The target is the bacterial addiction module toxin RelE.

Target sequence: MKVIVRAKAKDDIDDLFAWIAKDNSTVAIKMVVNVHAHINRLETDGLAHMGHAGTVAGTLELVVYPYIIVYKVYERREIVIISVVHGARNR

Starting nanobody, numbered sequentially rather than by an antibody scheme: QVQLQESGGGLVQAGGSLRLSCAASAAISRFYAMGWYRQAPGKERAAAAAAFINDITVAADSVKGRFTISRDNAKNTVYLQMNSLKPEDTAVYYCAAIDDKTVDDLYWGQGTQVTVSS

Structure prediction before any mutation:
Amino acid sequence: MKVIVRAKAKDDIDDLFAWIAKDNSTVAIKMVVNVHAHINRLETDGLAHMGHAGTVAGTLELVVYPYIIVYKVYERREIVIISVVHGARNR
Amino acid sequence: QVQLQESGGGLVQAGGSLRLSCAASAAISRFYAMGWYRQAPGKERAAAAAAFINDITVAADSVKGRFTISRDNAKNTVYLQMNSLKPEDTAVYYCAAIDDKTVDDLYWGQGTQVTVSS
């Protein structure tokens, strides 16, 4: 599986970092490491569908509390990371 | 043991630019992240910007849009391009690297002084 991180998802990760870093840089870095590690696990064969069905048709959601990775799996063995959102936000 | 060596610090006028370099003694492709922390006088060391694999970069609000981080795997070097510098950017800048899933095992450089004058 090949993971492609969309620009919006990159911006979302940058935003969550900046938000947390206002209070604690170490916690901010740890959160981004954790989100990134979960994205990378999707490249492992058999794990691409470990997320649950997303609120948008055709998407999957992988929870990295309190954040949600929204992604889609394509037939060419590609995984596109669409966004990373805070689970407490009204979506 | 991984050694990180910073260079490119110095004195610059407000509004100016500097480019910091951090050379690693090992292939930087093995690290989850490499980045720059800074410690201003009387402040705690805080993350300014970091580059992760998959072309993911993060930056603190205070430097966003002004600082750009990049990696050159062939040279085992991470760069911090600092534009539109302000006196508030005056700090010791430390290169840091993460080779596992926790930040408790960060590798640190020696630091390079950046001083921005009015």

All structures here are computed models of target and binder, and every binding outcome is predicted from them rather than measured.

Is the binder mutant F52R/V103I predicted to hold the target more tightly or more loosely than the starting design, our first reference? Far more loosely. In the reference, F52 in CDR2 rests on target V32 and V33, and V103 in CDR3 lies against target T26, I29 and K30. The mutant cannot be placed reliably. A charged arginine facing valines is a plausible cause, but the substitutions come together, so neither can be singled out.

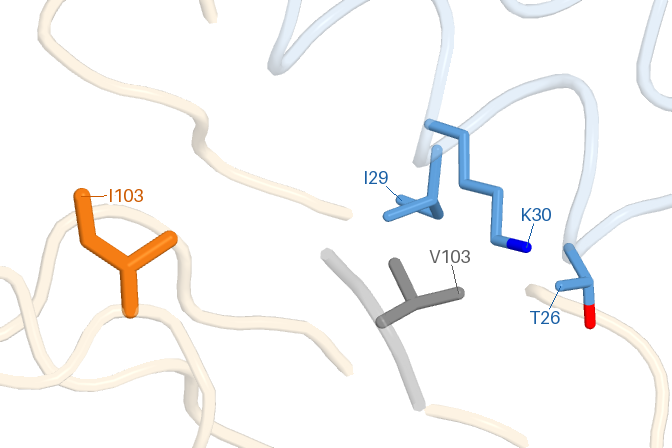
V103I is overlaid on the reference pose, with the old side chain gray, the new one orange, and target T26, I29 and K30 blue. In every panel, a dashed line is a polar contact in that particular model; the description keeps to bonds found in a majority of the models.

Is predicted binding diminished in the F52M mutant? Yes, greatly. Methionine keeps target V32 but trades V33 for H36. Binder N54 gains packing against target H36, while binder I53 loses its backbone hydrogen bond to that histidine and binder K101 leaves target A37. Being hydrophobic is apparently not enough here; a flat, rigid ring may suit this helix better than a flexible chain.

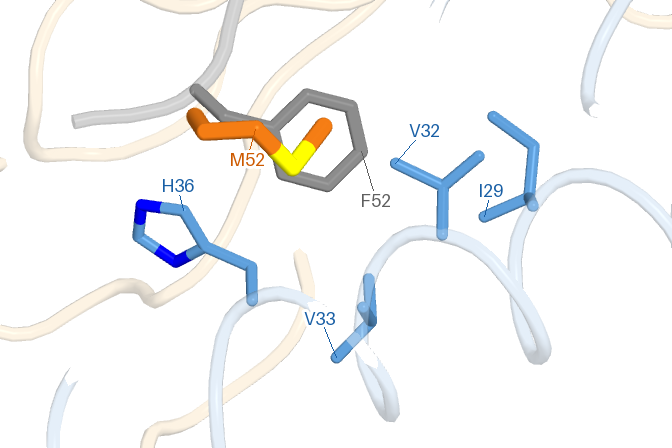
F52M is shown with target I29, V32, V33 and H36.

What verdict describes the predicted effect of D55K on binding? Decline, and a steep one. The CDR2 aspartate only grazes target K10, and lysine finds no lasting partner. Binder I53 loses its hold on target H36 and binder V58 leaves target D14, although binder N54 gains packing on H36 and binder K64 a salt bridge to target D15. A positive charge near K10 may unsettle the loop.

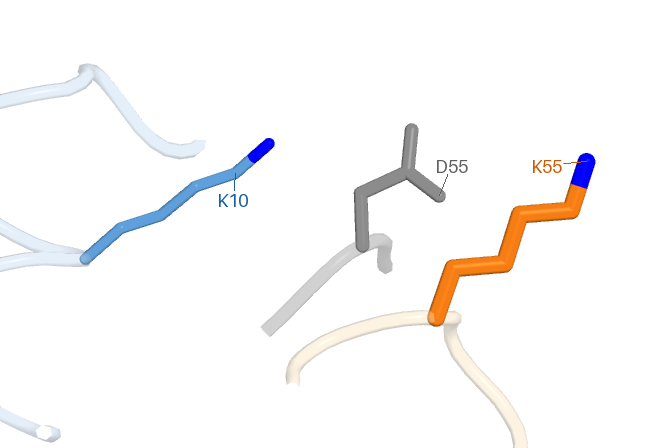
D55K is shown beside target K10.

Does Y32E strengthen the binder's modelled hold on the target? Yes, it does. The CDR1 tyrosine leans on target V33; glutamate keeps that contact and also packs against target H36 and hydrogen-bonds to it. A carboxylate is a good partner for a histidine ring, which probably outweighs the lost contact between binder K101 and target A37. Y32E is carried into the new reference.

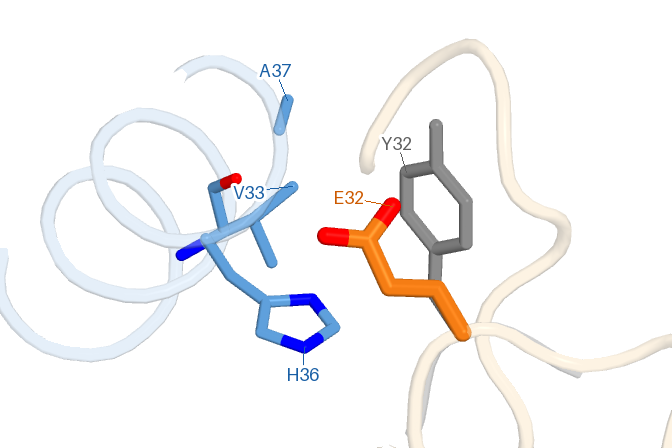
Y32E is shown with target V33, H36 and A37.

Would you expect V103L to bind more tightly or more loosely than this reference? Neither; it is predicted to bind about as well. Binder V103 now touches target K30 and V33, whereas leucine touches only V33. The contact with K30 seems to count for little, and valine stays.

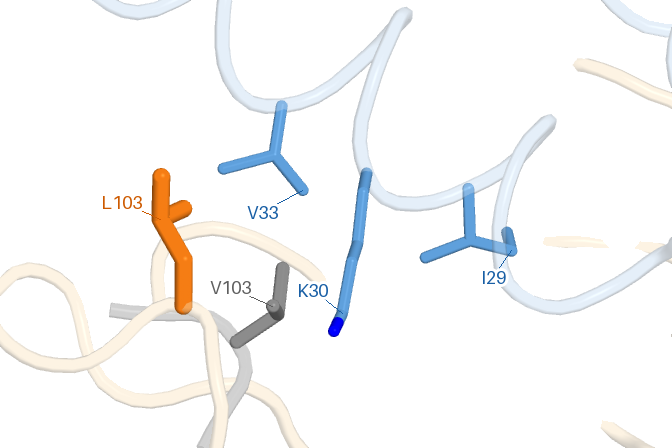
V103L is shown with target I29, K30 and V33.

Is computed binding diminished with V103Q? No, it is essentially undiminished. Glutamine, like leucine, keeps target V33 and gives up K30. Since a polar amide and a larger hydrocarbon fare alike, this CDR3 position appears undemanding. The reference is unchanged.

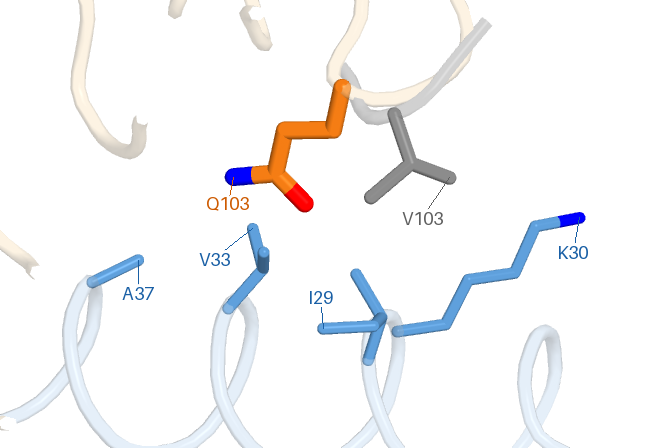
V103Q is shown with target I29, K30, V33 and A37.

What is the predicted consequence of I53L? Improvement. Both isomers hydrogen-bond through their backbone to target H36, but leucine in this model lacks isoleucine's packing there, and a hydrogen bond from binder N54 to target N40 also disappears. These contacts do not explain the gain. I53L joins Y32E in the reference.

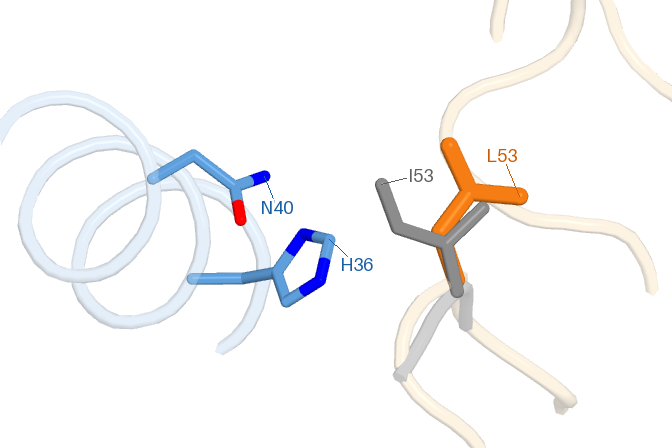
I53L is shown with target H36 and N40.

Does F52Y/I56R strengthen the binder's grip? No, predicted binding gets much weaker. Binder F52 covers target V32, V33 and H36 in the reference, and binder I56 nestles against target V5 and I13. The mutant yields no trustworthy arrangement of the complex. Both substitutions bring polar groups to largely hydrophobic surfaces, where shedding water is costly, so either or both could be responsible.

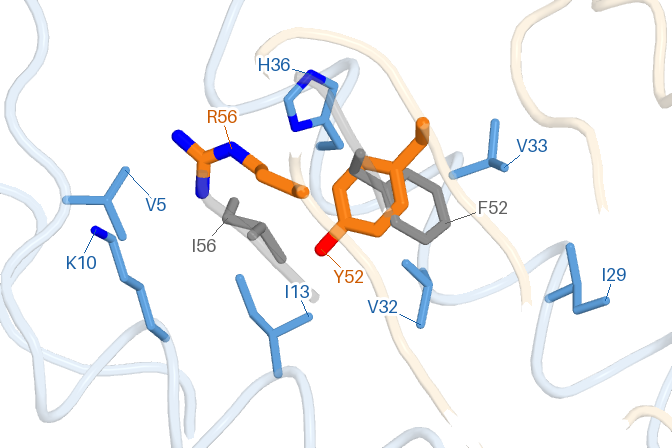
F52Y/I56R is shown with target V5, K10, I13, I29, V32, V33 and H36.

Can you tell me whether N54Y/L106D is predicted to bind more tightly or more loosely? More tightly than the reference. Binder N54 touches target V5 and hydrogen-bonds to H36. Tyrosine reaches much farther across the target, lying against V3 and V5 on a strand and H36, I39, N40 and E43 on a helix. It also makes hydrogen bonds to N40 and E43, and a backbone hydrogen bond with target K10.

Binder position 106 has no stable target contact before or after, and a salt bridge from binder D104 to target K30 is lost. The contacts point to the tyrosine, with its broad ring and polar tip, though this pair alone cannot establish that. Both substitutions are carried forward.

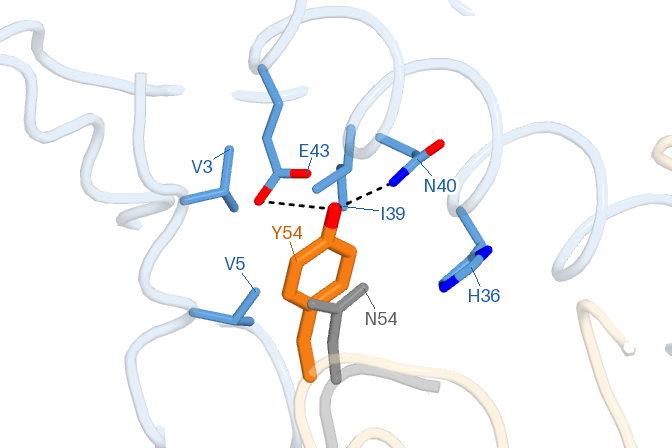
N54Y is shown with target V3, V5, H36, I39, N40 and E43.

Is modelled binding diminished in the T102I mutant? No, it holds about level. Neither threonine nor isoleucine at this CDR3 position stays in contact with the target, so the added hydrophobic surface presumably has nothing to bury itself against. The reference keeps threonine.

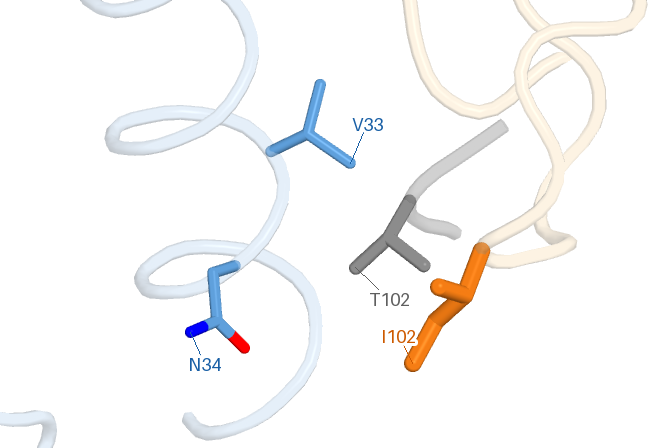
T102I is shown with target V33 and N34.

Which verdict sums up the predicted effect of T102Y? Negligible. Tyrosine, like the threonine it replaces, finds no consistent partner on the target. A large ring seems to offer little without a surface to receive it, and it is not adopted.

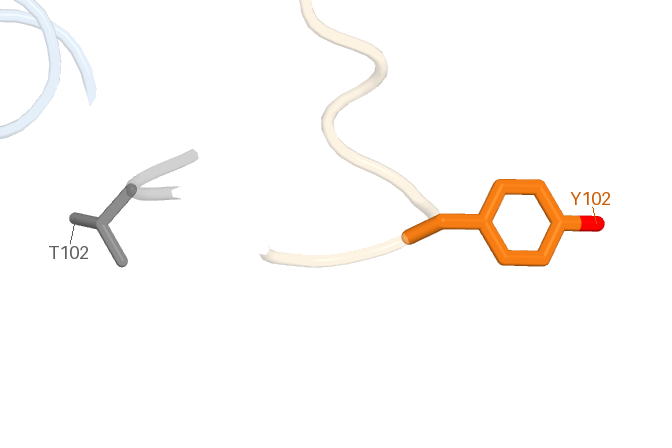
T102Y is shown with the earlier binder overlaid on the new pose and no target residue near enough to draw.

Does A50L strengthen the computed hold on the target? No, it stays roughly where it was. Alanine in CDR2 just brushes target I29; leucine packs against it, and binder I98 gains contact with target V33. More contact does not automatically make a better design, and the reference retains alanine.

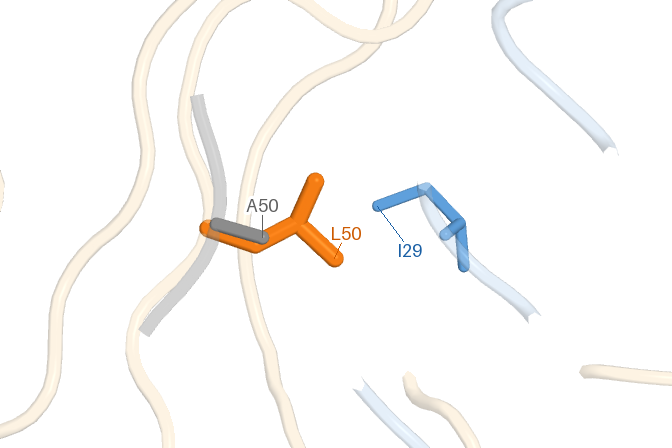
A50L is shown beside target I29.

Should we expect tighter or looser binding from A50R? Much looser, by prediction. Alanine's light touch on target I29 gives way to a complex too uncertain for its contacts to be read. Since leucine is tolerated, the likely trouble is arginine's charge or extra length beside a hydrophobic residue.

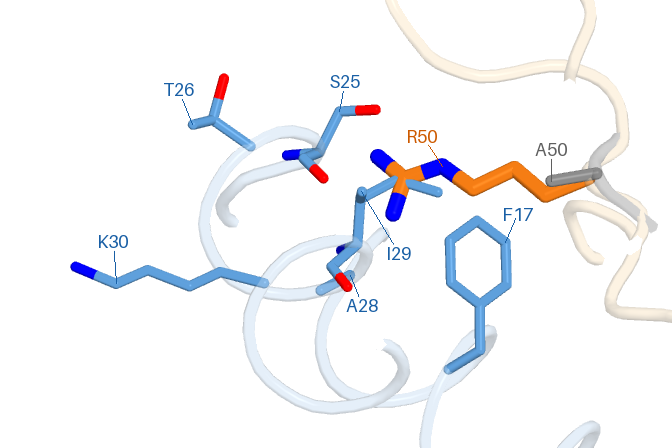
A50R is overlaid on the reference pose with target F17, S25, T26, A28, I29 and K30.

Is predicted binding diminished by V58L? Yes, severely. Binder V58 in CDR2 fits among target I13, D14, F17 and V32, and leucine keeps all but D14. That small loss hardly accounts for so large a drop. One inference is that the site is cut closely to valine's short, branched shape, leaving no room for another carbon.

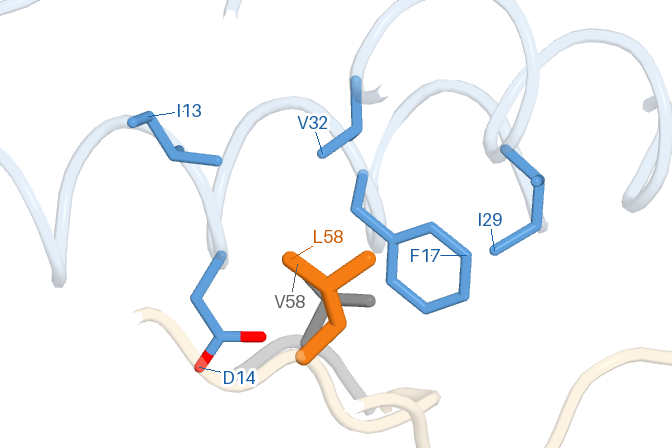
V58L is shown with target I13, D14, F17, I29 and V32.

What is the computed binding consequence of F52Q/K101N? Decline, by a wide margin. Binder F52 sits on target V32, V33 and H36, while binder K101 has no persistent contact in this reference. The mutant has no dependable placement. Loss of the ring is the likelier cause, in keeping with F52M, though a contribution from K101N cannot be excluded.

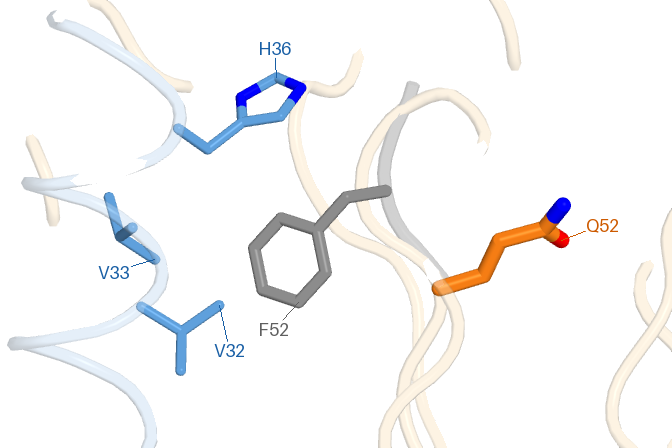
F52Q is overlaid on the reference pose with target V32, V33 and H36.

Does V58Y strengthen how the binder holds on? No, binding is predicted to be far weaker. Valine's seat among target I13, D14, F17 and V32 has no counterpart we can inspect, because the mutant settles into no convincing position. Together with V58L, this suggests a recess too small for larger side chains.

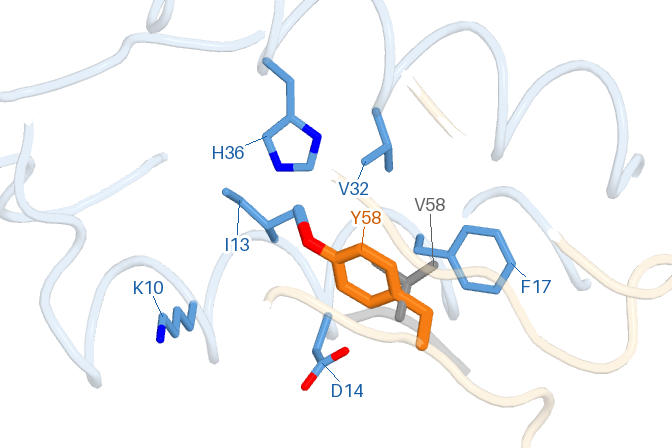
V58Y is shown with target K10, I13, D14, F17, V32 and H36.

Is L53I, which restores the starting residue, modelled to bind more tightly or more loosely? More loosely. In the current reference, binder L53 both packs against target H36 and makes a backbone hydrogen bond to it; isoleucine keeps only the packing. Leucine is thus preferred in both backgrounds. Branching next to the backbone may suit this loop less well, but the lost bond cannot be the whole story, since isoleucine makes it in the starting design.

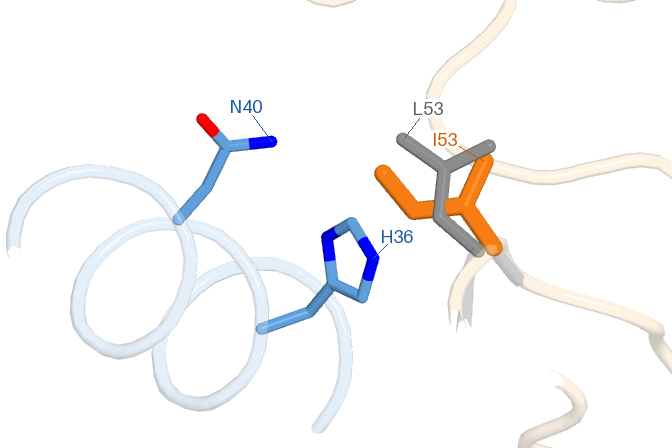
L53I is shown with target H36 and N40.

Is expected binding diminished in the Y54D mutant? Yes, sharply. Tyrosine's network across the target strand and helix shrinks to a hydrogen bond from aspartate to target H36. Binder L53 also stops packing on that histidine, though binder E32 picks up target V33. This mutant isolates position 54: aspartate is probably too short to span the site, and its charge may be unwelcome near target E43.

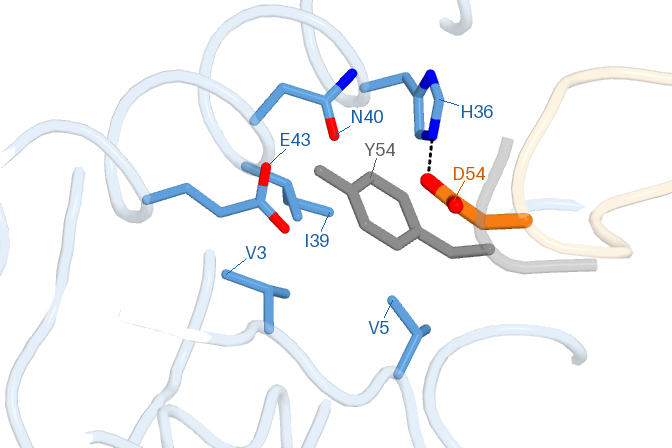
Y54D is shown with target V3, V5, H36, I39, N40 and E43.

What verdict captures the predicted result of L53F/Y54S? Decline, again a large one. Phenylalanine merely skims target H36, losing leucine's packing and backbone hydrogen bond. Serine touches and hydrogen-bonds to H36 but reaches none of tyrosine's other partners, while binder E32 gains contact with target V33. Y54D suggests that losing the tyrosine could suffice, but the share due to L53F is unknown.

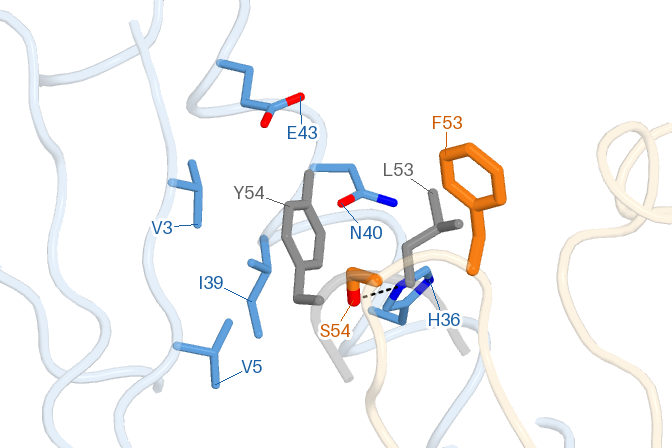
L53F/Y54S is shown with target V3, V5, H36, I39, N40 and E43.

The best design overall is Y32E/I53L/N54Y/L106D, which has a confidently modelled interface and is predicted to bind far better than the starting nanobody.

Its sequence: QVQLQESGGGLVQAGGSLRLSCAASAAISRFEAMGWYRQAPGKERAAAAAAFLYDITVAADSVKGRFTISRDNAKNTVYLQMNSLKPEDTAVYYCAAIDDKTVDDDYWGQGTQVTVSS

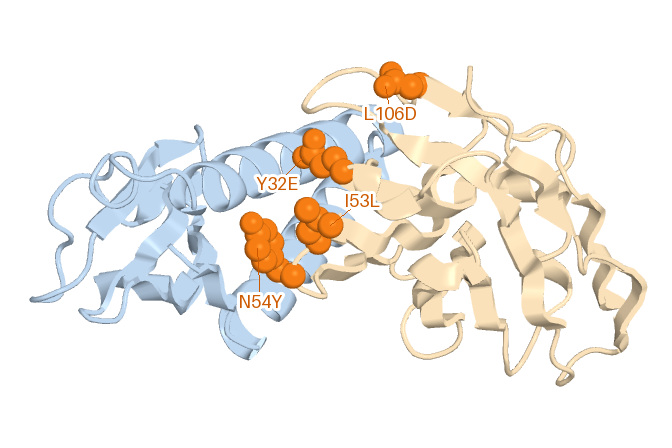
The final complex shows the target in pale blue and the binder in pale orange, with side chains that differ from the start as orange spheres.

So what does RelE want from a binder? The predictions favor an interface carried mainly by CDR2. They favor phenylalanine at 52 over target V32, V33 and H36, leucine at 53 beside H36, and tyrosine at 54, bridging strand and helix while hydrogen-bonding to target N40 and E43. They favor a compact valine at 58 against target I13 and F17, and, in CDR1, glutamate at 32 as another partner for target H36.

Around this core, binder I56 covers target V5 and I13, and binder A47 lies on target F17 and I29. Binder A59 makes a backbone hydrogen bond to target D14, and framework D61 and K64 form salt bridges with target K22 and D14, respectively. None of these is substituted alone, so their importance is inferred from the models, and the separate effect of L106D is likewise unknown.

The predictions argue against replacing the ring at binder position 52, shortening 54, enlarging 58, or placing a long, positively charged side chain at 50 or 55. Positions 102 and 103 accept the single substitutions tried but gain nothing from them. What the predictions favor most is closely fitted hydrophobic packing from CDR2, with polar groups placed where the target can hydrogen-bond to them.